# Fitting a nanobody to the strands of a head-tail adaptor protein

Exposed strands pose an awkward chemical problem: polar backbone groups lie beside nonpolar side chains, and a binder must cover both without leaving hydrogen bonds unsatisfied. The target here, a head-tail adaptor protein, presented such a surface, rich in threonine and bordered by loops.

Target sequence: MRTGLLRDTIAIYRTEIIQDDFGGTTNHHRLLTTTRANVGYKTGAREVVCDELVYTYQVTFEVWQYVKIQEHTDYIMYKDKKYRVLSVIPVPAQQKKVIETELINE

Starting nanobody: QVQLAETGGGLVQPGGARTLSCAASESLSLFQKMGWYRQAPGKPRELVAEISFFGETTYGDSLKGRFTISRDNAANTVNLQMNNLAPEDTALYYCNAKRTFDDEEYDYWGQGTQVTVSS

Modelled complex:
């Protein structure tokens, strides 16, 4: 995948659970890195939940294969929106990773 | 490629107030820290105030209480409120942003905006 196709910049964040000496736990968010990405939007998914039509926003990010990202601890920030990582699919023949995400409304 | 644009400088009377604003060309969520440094002629550049993406602030010595840093995600800006200005606050004020990109650490600087406190 050539760099000229990666037009956007994303941030990869990790949530870390820190247990203090007094029995409390806190979620700490750390920016791991930023990187270039190709951003693709899937056609809006429509689901029926309890007889209601619900829209989910799923976004695909393509990054270089060397970019490190973990499915359960990491999330993506793009244009001030938070995206939960659903899957990380290596595509070694094209030297890329395809990251399937869904928007988290906060 | 990252561009930082400072506004709000100028001439201020002693005891006056002024707000500096720094607009980033990229989302604030792409930076670990953003802030302000200043440099008076013949002196080293020094930290004025710095804010992390999650709101943690750090101030230069003896500036807390007079200077307040904040961020405005809607405007994509980092702002410095300066109160009770004195001639020793005269300096060129620079916006700074820090991030890791592809596992390397980067500092980005604006061109600077002059604040002059005249008696």
């Amino acid at each position: 995948m050539r760099t000229g196709l990666l037009r956007d910049t994303i941030a990869i964040y990790r949530t870390e659970i820190i247990q203090d000496d007094f029995g409390g736990t806190t979620n700490h968010h750390r920016l791991l890195t930023t990187t270039r990405a190709n951003v693709g939007y899937k056609t809006g998914a429509r689901e029926v939940v309890c007889d209601e039509l619900v829209y989910t926003y799923q976004v695909t990010f393509e990054v270089w294969q060397y970019v490190k990202i973990q499915e359960h601890t990491d999330y993506i920030m793009y244009k001030d929106k938070k995206y939960r990582v659903l899957s990380v699919i290596p595509v070694p023949a094209q030297q890329k990773k395809v990251i399937e995400t869904e928007l988290i409304n906060e | 490629q990252v561009q930082l644009a400072e506004t709000g400088g100028g001439l201020v009377q002693p005891g006056g107030a002024r707000t500096l604003s720094c607009a980033a060309s990229e989302s604030l969520s792409l930076f670990q820290k953003m802030g302000w440094y200043r440099q008076a002629p013949g002196k080293p550049r020094e930290l004025v105030a710095e804010i992390s993406f999650f709101g943690e602030t750090t101030y230069g010595d003896s500036l807390k209480g007079r200077f307040t840093i904040s961020r405005d995600n809607a405007a994509n800006t980092v702002n410095l409120q300066m109160n009770n200005l004195a001639p020793e606050d005269t300096a060129l004020y620079y916006c700074n942003a820090k991030r890791t990109f592809d596992d390397e650490e980067y500092d980005y600087w604006g061109q600077g905006t002059q604040v002059t406190v005249s008696s």

All structures and outcomes below came from a structure prediction model, so real binding may differ. Residues are numbered sequentially along each chain, not by an antibody scheme. Each candidate was made from, and compared with, the best design so far, called the working design.

## The CDR1 and CDR3 contacts

The first candidate changed glutamine 32 to glutamate in CDR1. The glutamine had rested against target Leu31 and hydrogen-bonded to its backbone. The mutation was predicted to be severely damaging, and no reliable binding pose emerged. Glutamate normally cannot donate a side-chain hydrogen bond, and its charge may have been unwelcome near a backbone carbonyl.

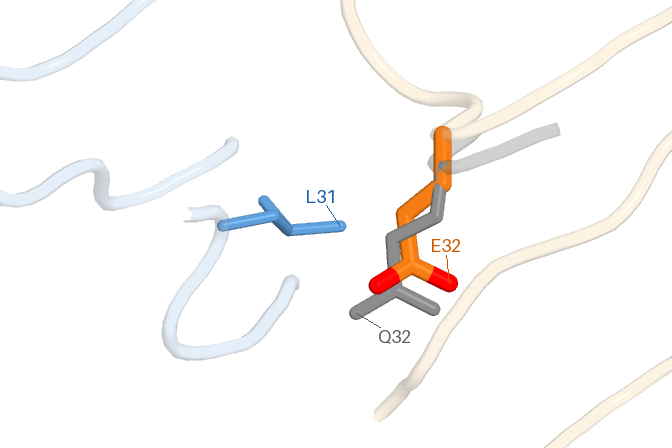
Glutamine 32 to glutamate beside target Leu31, with the old side chain gray, the new one orange and the target blue. Here and below, any dashes link polar atoms that lie close in one sampled model; the description keeps to bonds found in a majority of the models.

In CDR3, aspartate 103 to serine replaced a residue whose backbone bonded to target Thr33. This too was predicted to be highly damaging, leaving the nanobody's placement uncertain. Serine could make the same backbone bond, so the contacts did not explain the loss.

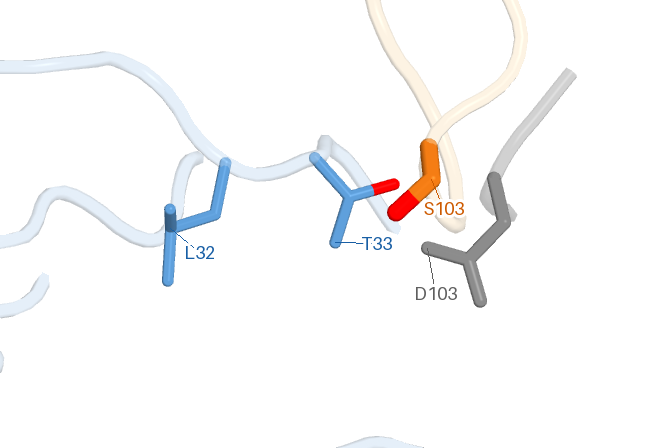
Aspartate 103 to serine, overlaid on the earlier pose near target Leu32 and Thr33.

Glutamine 32 to tyrosine came with threonine 100 to lysine. The glutamine had engaged target Leu31, while the CDR3 threonine lay against target Thr33 and bonded through its backbone to Thr34. The pair was predicted to be very damaging. No dependable complex formed, perhaps because of added bulk, but neither mutation could be blamed individually.

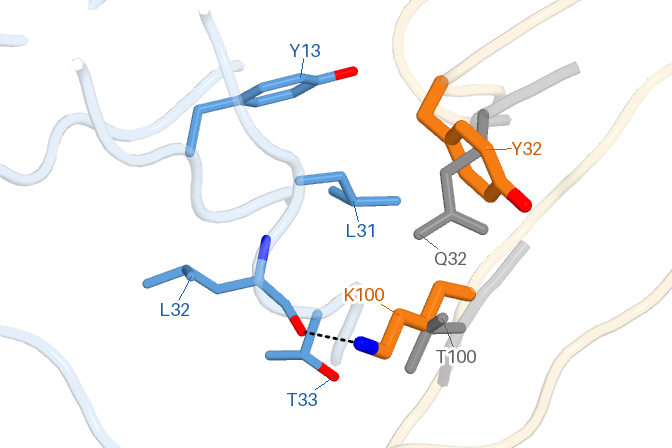
Glutamine 32 to tyrosine and threonine 100 to lysine, with target Tyr13, Leu31, Leu32 and Thr33.

Another candidate combined serine 29 to tyrosine with aspartate 103 to serine. The CDR1 serine had touched target Met77 and made a backbone bond to Tyr13; the aspartate bonded to target Thr33. Prediction marked the combination as severely damaging, with no trustworthy pose. The mutation at 103 had done as much alone, so this said little about the tyrosine.

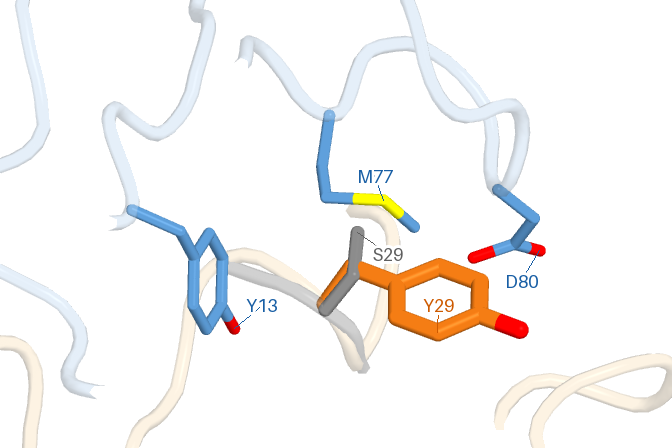
Serine 29 to tyrosine, superimposed on the earlier pose beside target Tyr13, Met77 and Asp80.

Serine 27 to valine altered a CDR1 residue that hydrogen-bonded to target Asp80. The predicted effect was strongly damaging, and the binding arrangement became unclear. A branched, nonpolar side chain may have sat poorly beside the carboxylate.

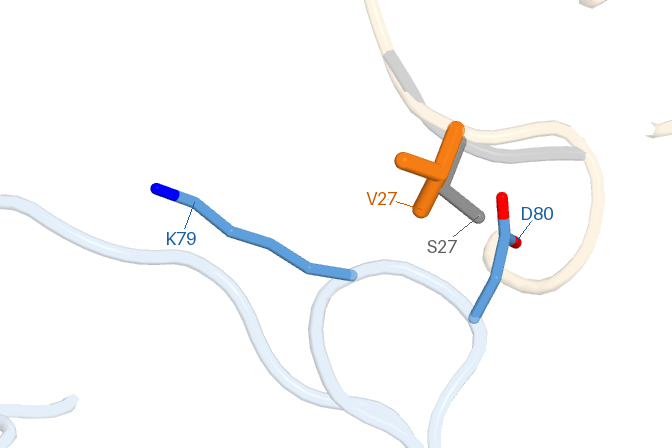
Serine 27 to valine, placed on the earlier pose near target Lys79 and Asp80.

Serine 27 to aspartate was paired with aspartate 102 to tyrosine. The serine had bonded to target Asp80, and the CDR3 aspartate to target Thr33, Thr34, Thr35 and Tyr66. Together they were predicted to be badly damaging, without a credible pose. Charge repulsion at 27 and crowding at 102 were both plausible. The starting nanobody remained the working design.

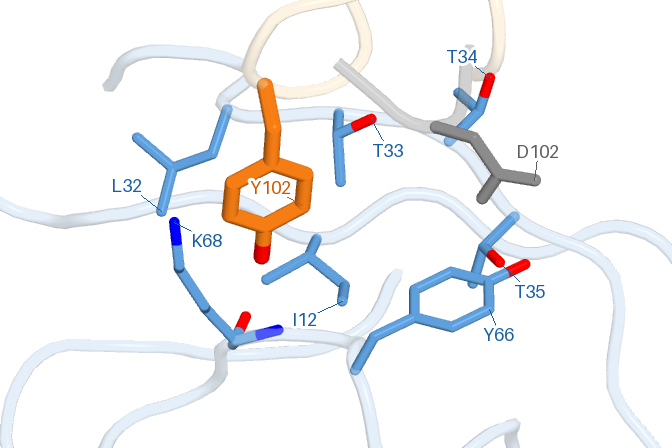
Aspartate 102 to tyrosine, overlaid on the earlier pose near target Thr33, Thr34, Thr35 and Tyr66.

## Around target residues 31 to 34

Glutamine 32 to arginine and arginine 99 to glutamine exchanged residues that had contacted target Leu31 and Thr34, respectively. The exchange was predicted to be advantageous and became the working design. Both new residues only grazed those partners. Elsewhere, binder Ser29 gained a hydrogen bond to target Asp80, and binder Glu56 one to target His28. Binder Leu30 lost target Ile10 and Ala11, and binder Phe53 left target Tyr13. The benefit may have come from resettling the interface, though neither mutation was isolated.

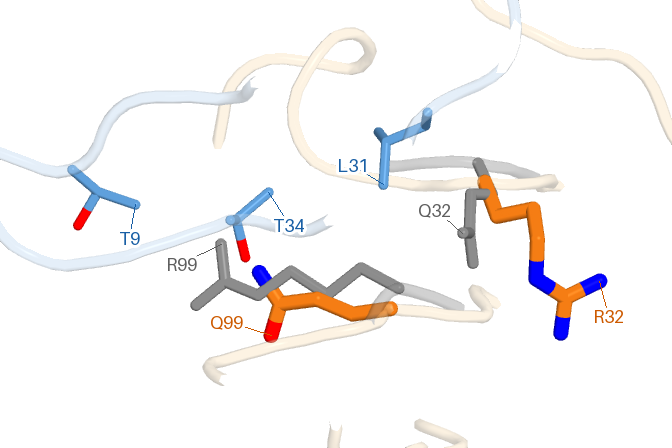
Glutamine 32 to arginine and arginine 99 to glutamine, with target Thr9, Leu31 and Thr34.

In CDR1, phenylalanine 31 to leucine replaced a ring that merely brushed target Tyr13 and Leu31. This mutation was also predicted to be advantageous and was kept. The leucine made equally little contact, but neighboring binder Leu30 regained target Ile10 and Ala11, suggesting that the smaller residue let the loop settle better.

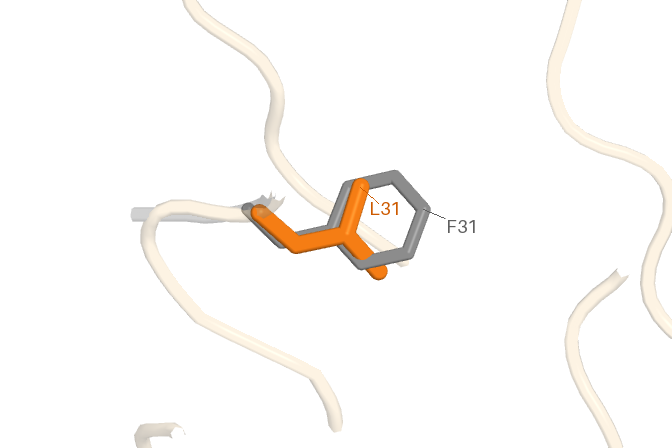
Phenylalanine 31 to leucine, with no target residue near enough to draw.

Threonine 100 to isoleucine changed the residue lying against target Thr33 and pairing backbones with Thr34. Predicted to be advantageous, it joined the working design. Isoleucine preserved those contacts and reached target Leu32, although binder Arg32 lost a hydrogen bond to the target Leu31 backbone. It probably retained threonine's strand-friendly branching while adding nonpolar surface.

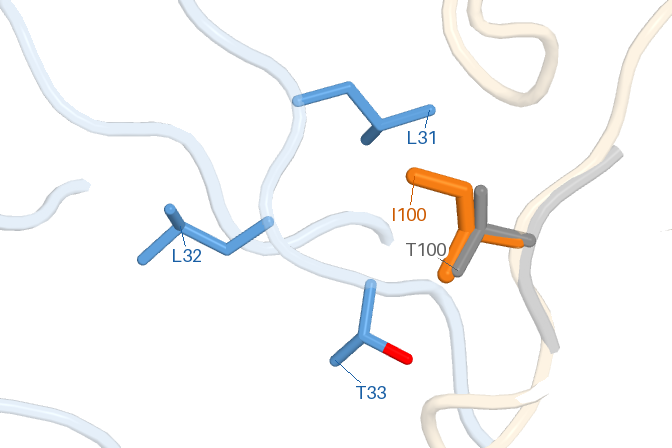
Threonine 100 to isoleucine beside target Leu31, Leu32 and Thr33.

## The middle of CDR3

Aspartate 102 to glutamate lengthened the acid that bonded to target Thr33, Thr34, Thr35 and Tyr66. It was predicted to be tolerated, with no clear gain, so aspartate stayed. Glutamate held the threonine bonds and lost target Tyr66, but leaned on Thr35 and bonded to the Arg36 backbone, apparently an even trade.

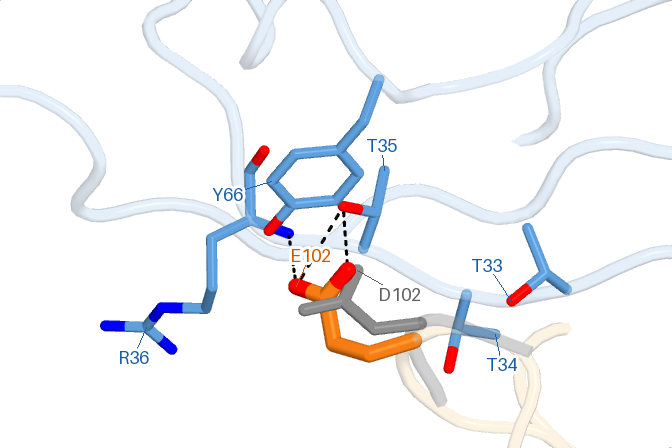
Aspartate 102 to glutamate among target Thr33, Thr34, Thr35, Arg36 and Tyr66.

Phenylalanine 101 to threonine replaced a ring spread across target Thr34, Thr35 and Arg36. The prediction was damaging. Threonine bonded to target Thr34 and binder Ile100 reached target Leu31, but binder Asp102 lost its bonds to target Thr34 and Thr35, and binder Asp103 its bond to target Thr33. The ring likely helped hold the loop along the strand.

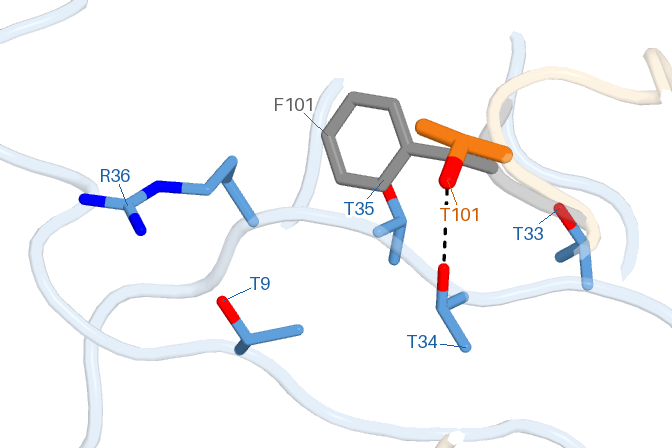
Phenylalanine 101 to threonine near target Thr34, Thr35 and Arg36.

## Facing target Met77 and Asp80

In CDR2, phenylalanine 53 to aspartate changed a residue that by now rested on target Met77 and Asp80. This was predicted to be severely damaging. The aspartate instead contacted target Leu31 and bonded to its backbone, while binder Ser29, Leu30 and Phe54 lost target Met77, Ile10 and Tyr13, respectively. Repulsion from target Asp80 may have shifted the loops.

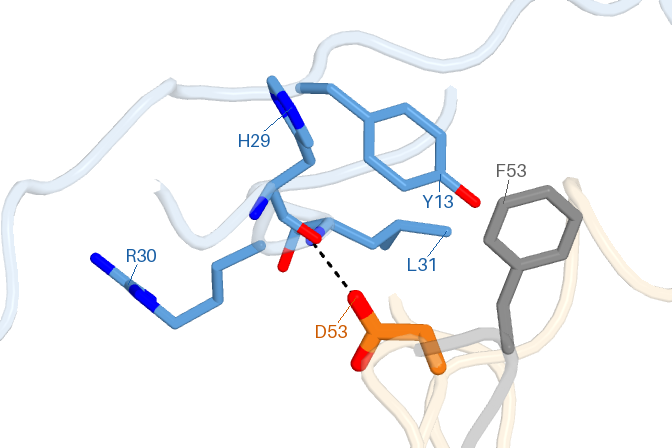
Phenylalanine 53 to aspartate near target Tyr13, His29, Arg30 and Leu31, with the old binder overlaid on the new pose.

Phenylalanine 53 to tryptophan enlarged the ring facing target Met77 and Asp80. The mutation was predicted to be tolerated, essentially neutral, and was not adopted. Tryptophan kept both partners, suggesting that the extra area had room but little use.

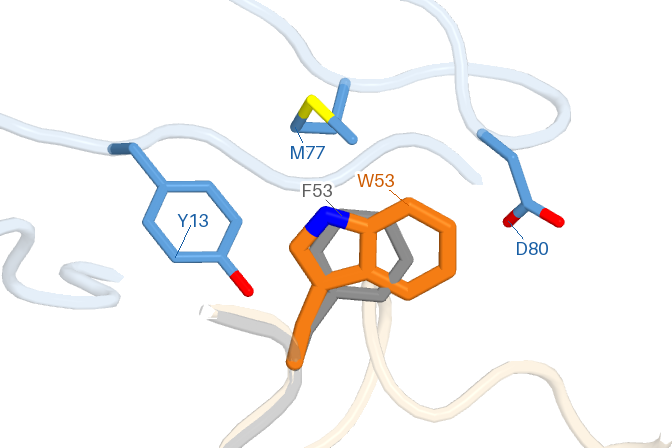
Phenylalanine 53 to tryptophan with target Tyr13, Met77 and Asp80.

Serine 27 to proline accompanied serine 29 to tyrosine. Both serines had bonded to target Asp80, and the second also contacted target Tyr13 and Met77. The pair came out as tolerated in the prediction, but no better, so the serines stayed. Proline made no lasting contact, and binder Phe53 lost target Asp80. Tyrosine kept the backbone bond to target Tyr13, lay along Met77 through Asp80 and bonded to the Lys79 backbone, possibly offsetting those losses.

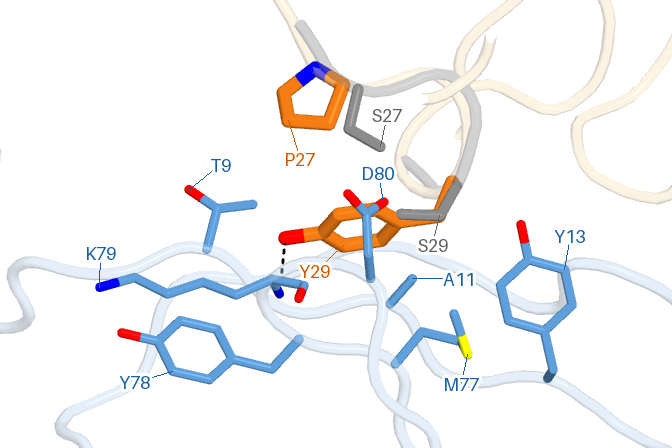
Serine 27 to proline and serine 29 to tyrosine, with target Tyr13 and Met77 through Asp80.

Serine 29 to phenylalanine revisited the contacts with target Tyr13, Met77 and Asp80. It was predicted to be highly damaging, and no reliable pose remained. Lacking a hydroxyl, the ring may have had no way to engage the polar loop, though the accompanying proline clouded any comparison with tyrosine.

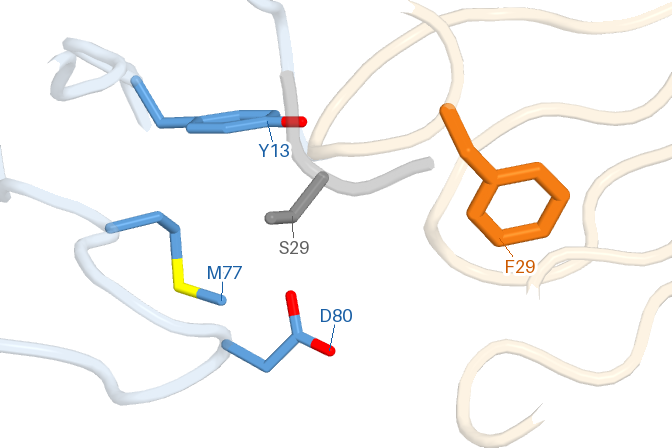
Serine 29 to phenylalanine, superimposed on the earlier pose beside target Tyr13, Met77 and Asp80.

Phenylalanine 53 to histidine put a smaller, more polar ring at the position facing target Met77 and Asp80. A strongly damaging effect was predicted. Histidine moved to target Tyr13 and Leu31, bonding to the latter's backbone, and binder Gln99 gained a bond to target Thr34. As with aspartate, new hydrogen bonds apparently could not replace a large hydrophobic ring against the methionine.

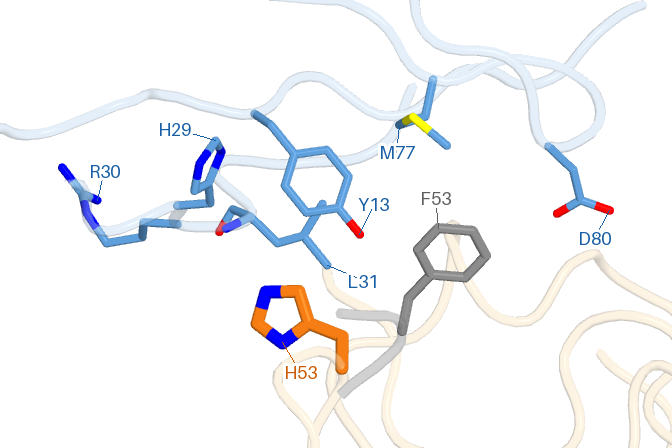
Phenylalanine 53 to histidine among target Tyr13, Leu31, Met77 and Asp80.

## Polar contacts in CDR3 and CDR1

Aspartate 103 to glutamate extended the residue whose backbone bonded to target Thr33. It was predicted to be tolerated, making no real difference, and was left out. Glutamate retained that bond and added a salt bridge to target Lys68, whose benefit may have been spent on shedding water and ordering a longer side chain.

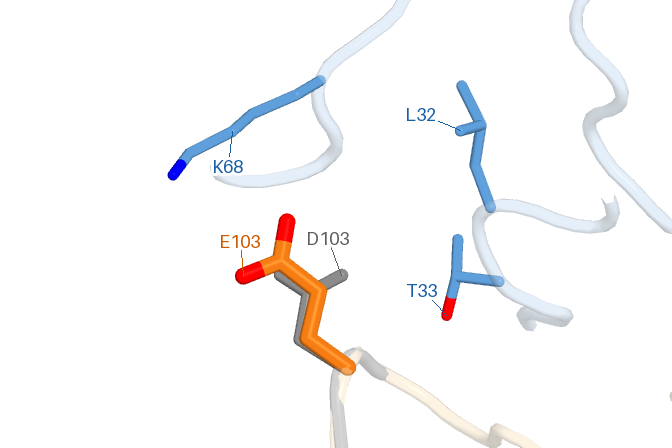
Aspartate 103 to glutamate near target Leu32, Thr33 and Lys68.

Serine 29 to asparagine introduced an amide where serine had met target Tyr13, Met77 and Asp80. The mutation was predicted to be severely damaging, with no convincing placement of the nanobody. Since tyrosine had fitted alongside proline, hydrogen-bond geometry seemed a likelier cause than size alone.

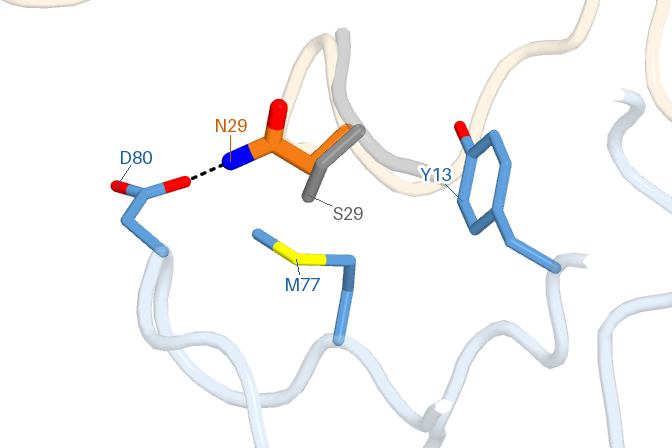
Serine 29 to asparagine, placed on the earlier pose by target Tyr13, Met77 and Asp80.

## The whole interface

The best design carried phenylalanine 31 to leucine, glutamine 32 to arginine, arginine 99 to glutamine and threonine 100 to isoleucine. Together these were predicted to be strongly advantageous over the start, and the interface was modelled with confidence.

Final nanobody: QVQLAETGGGLVQPGGARTLSCAASESLSLLRKMGWYRQAPGKPRELVAEISFFGETTYGDSLKGRFTISRDNAANTVNLQMNNLAPEDTALYYCNAKQIFDDEEYDYWGQGTQVTVSS

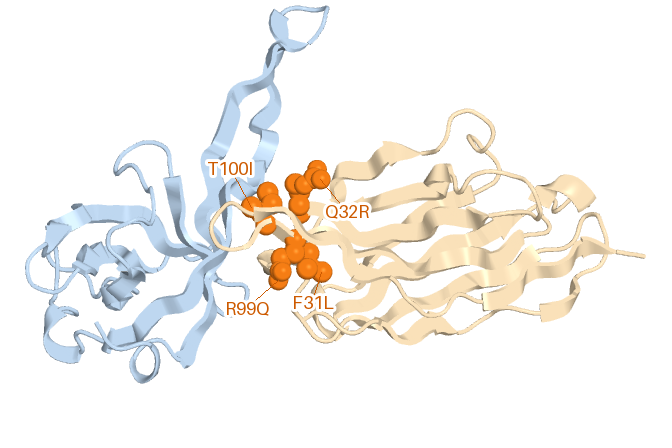
The final complex, with the target pale blue, the binder pale orange and the mutated side chains as orange spheres.

The predictions favored a CDR3 that paired its backbone with the target strand at Thr34, supported by a branched hydrophobic residue at 100, phenylalanine at 101 and an acid of either length at 102 and 103. In CDR2, they favored phenylalanine or tryptophan at 53 against target Met77. Binder Phe54 covered target Tyr13, His29 and Tyr75, and binder Glu56 bonded to target His28 and His29, though neither position was varied.

In CDR1, the favored arrangement had serines 27 and 29 bonding to target Asp80, with proline plus tyrosine a comparable alternative. Leucine at binder position 31 seemed to help seat Leu30, and arginine at 32 was favored together with glutamine at 99. The predictions argued against valine at 27, phenylalanine or asparagine at 29, glutamate at 32, serine at 103, and smaller polar replacements for the rings at 53 and 101, even when those offered new hydrogen bonds.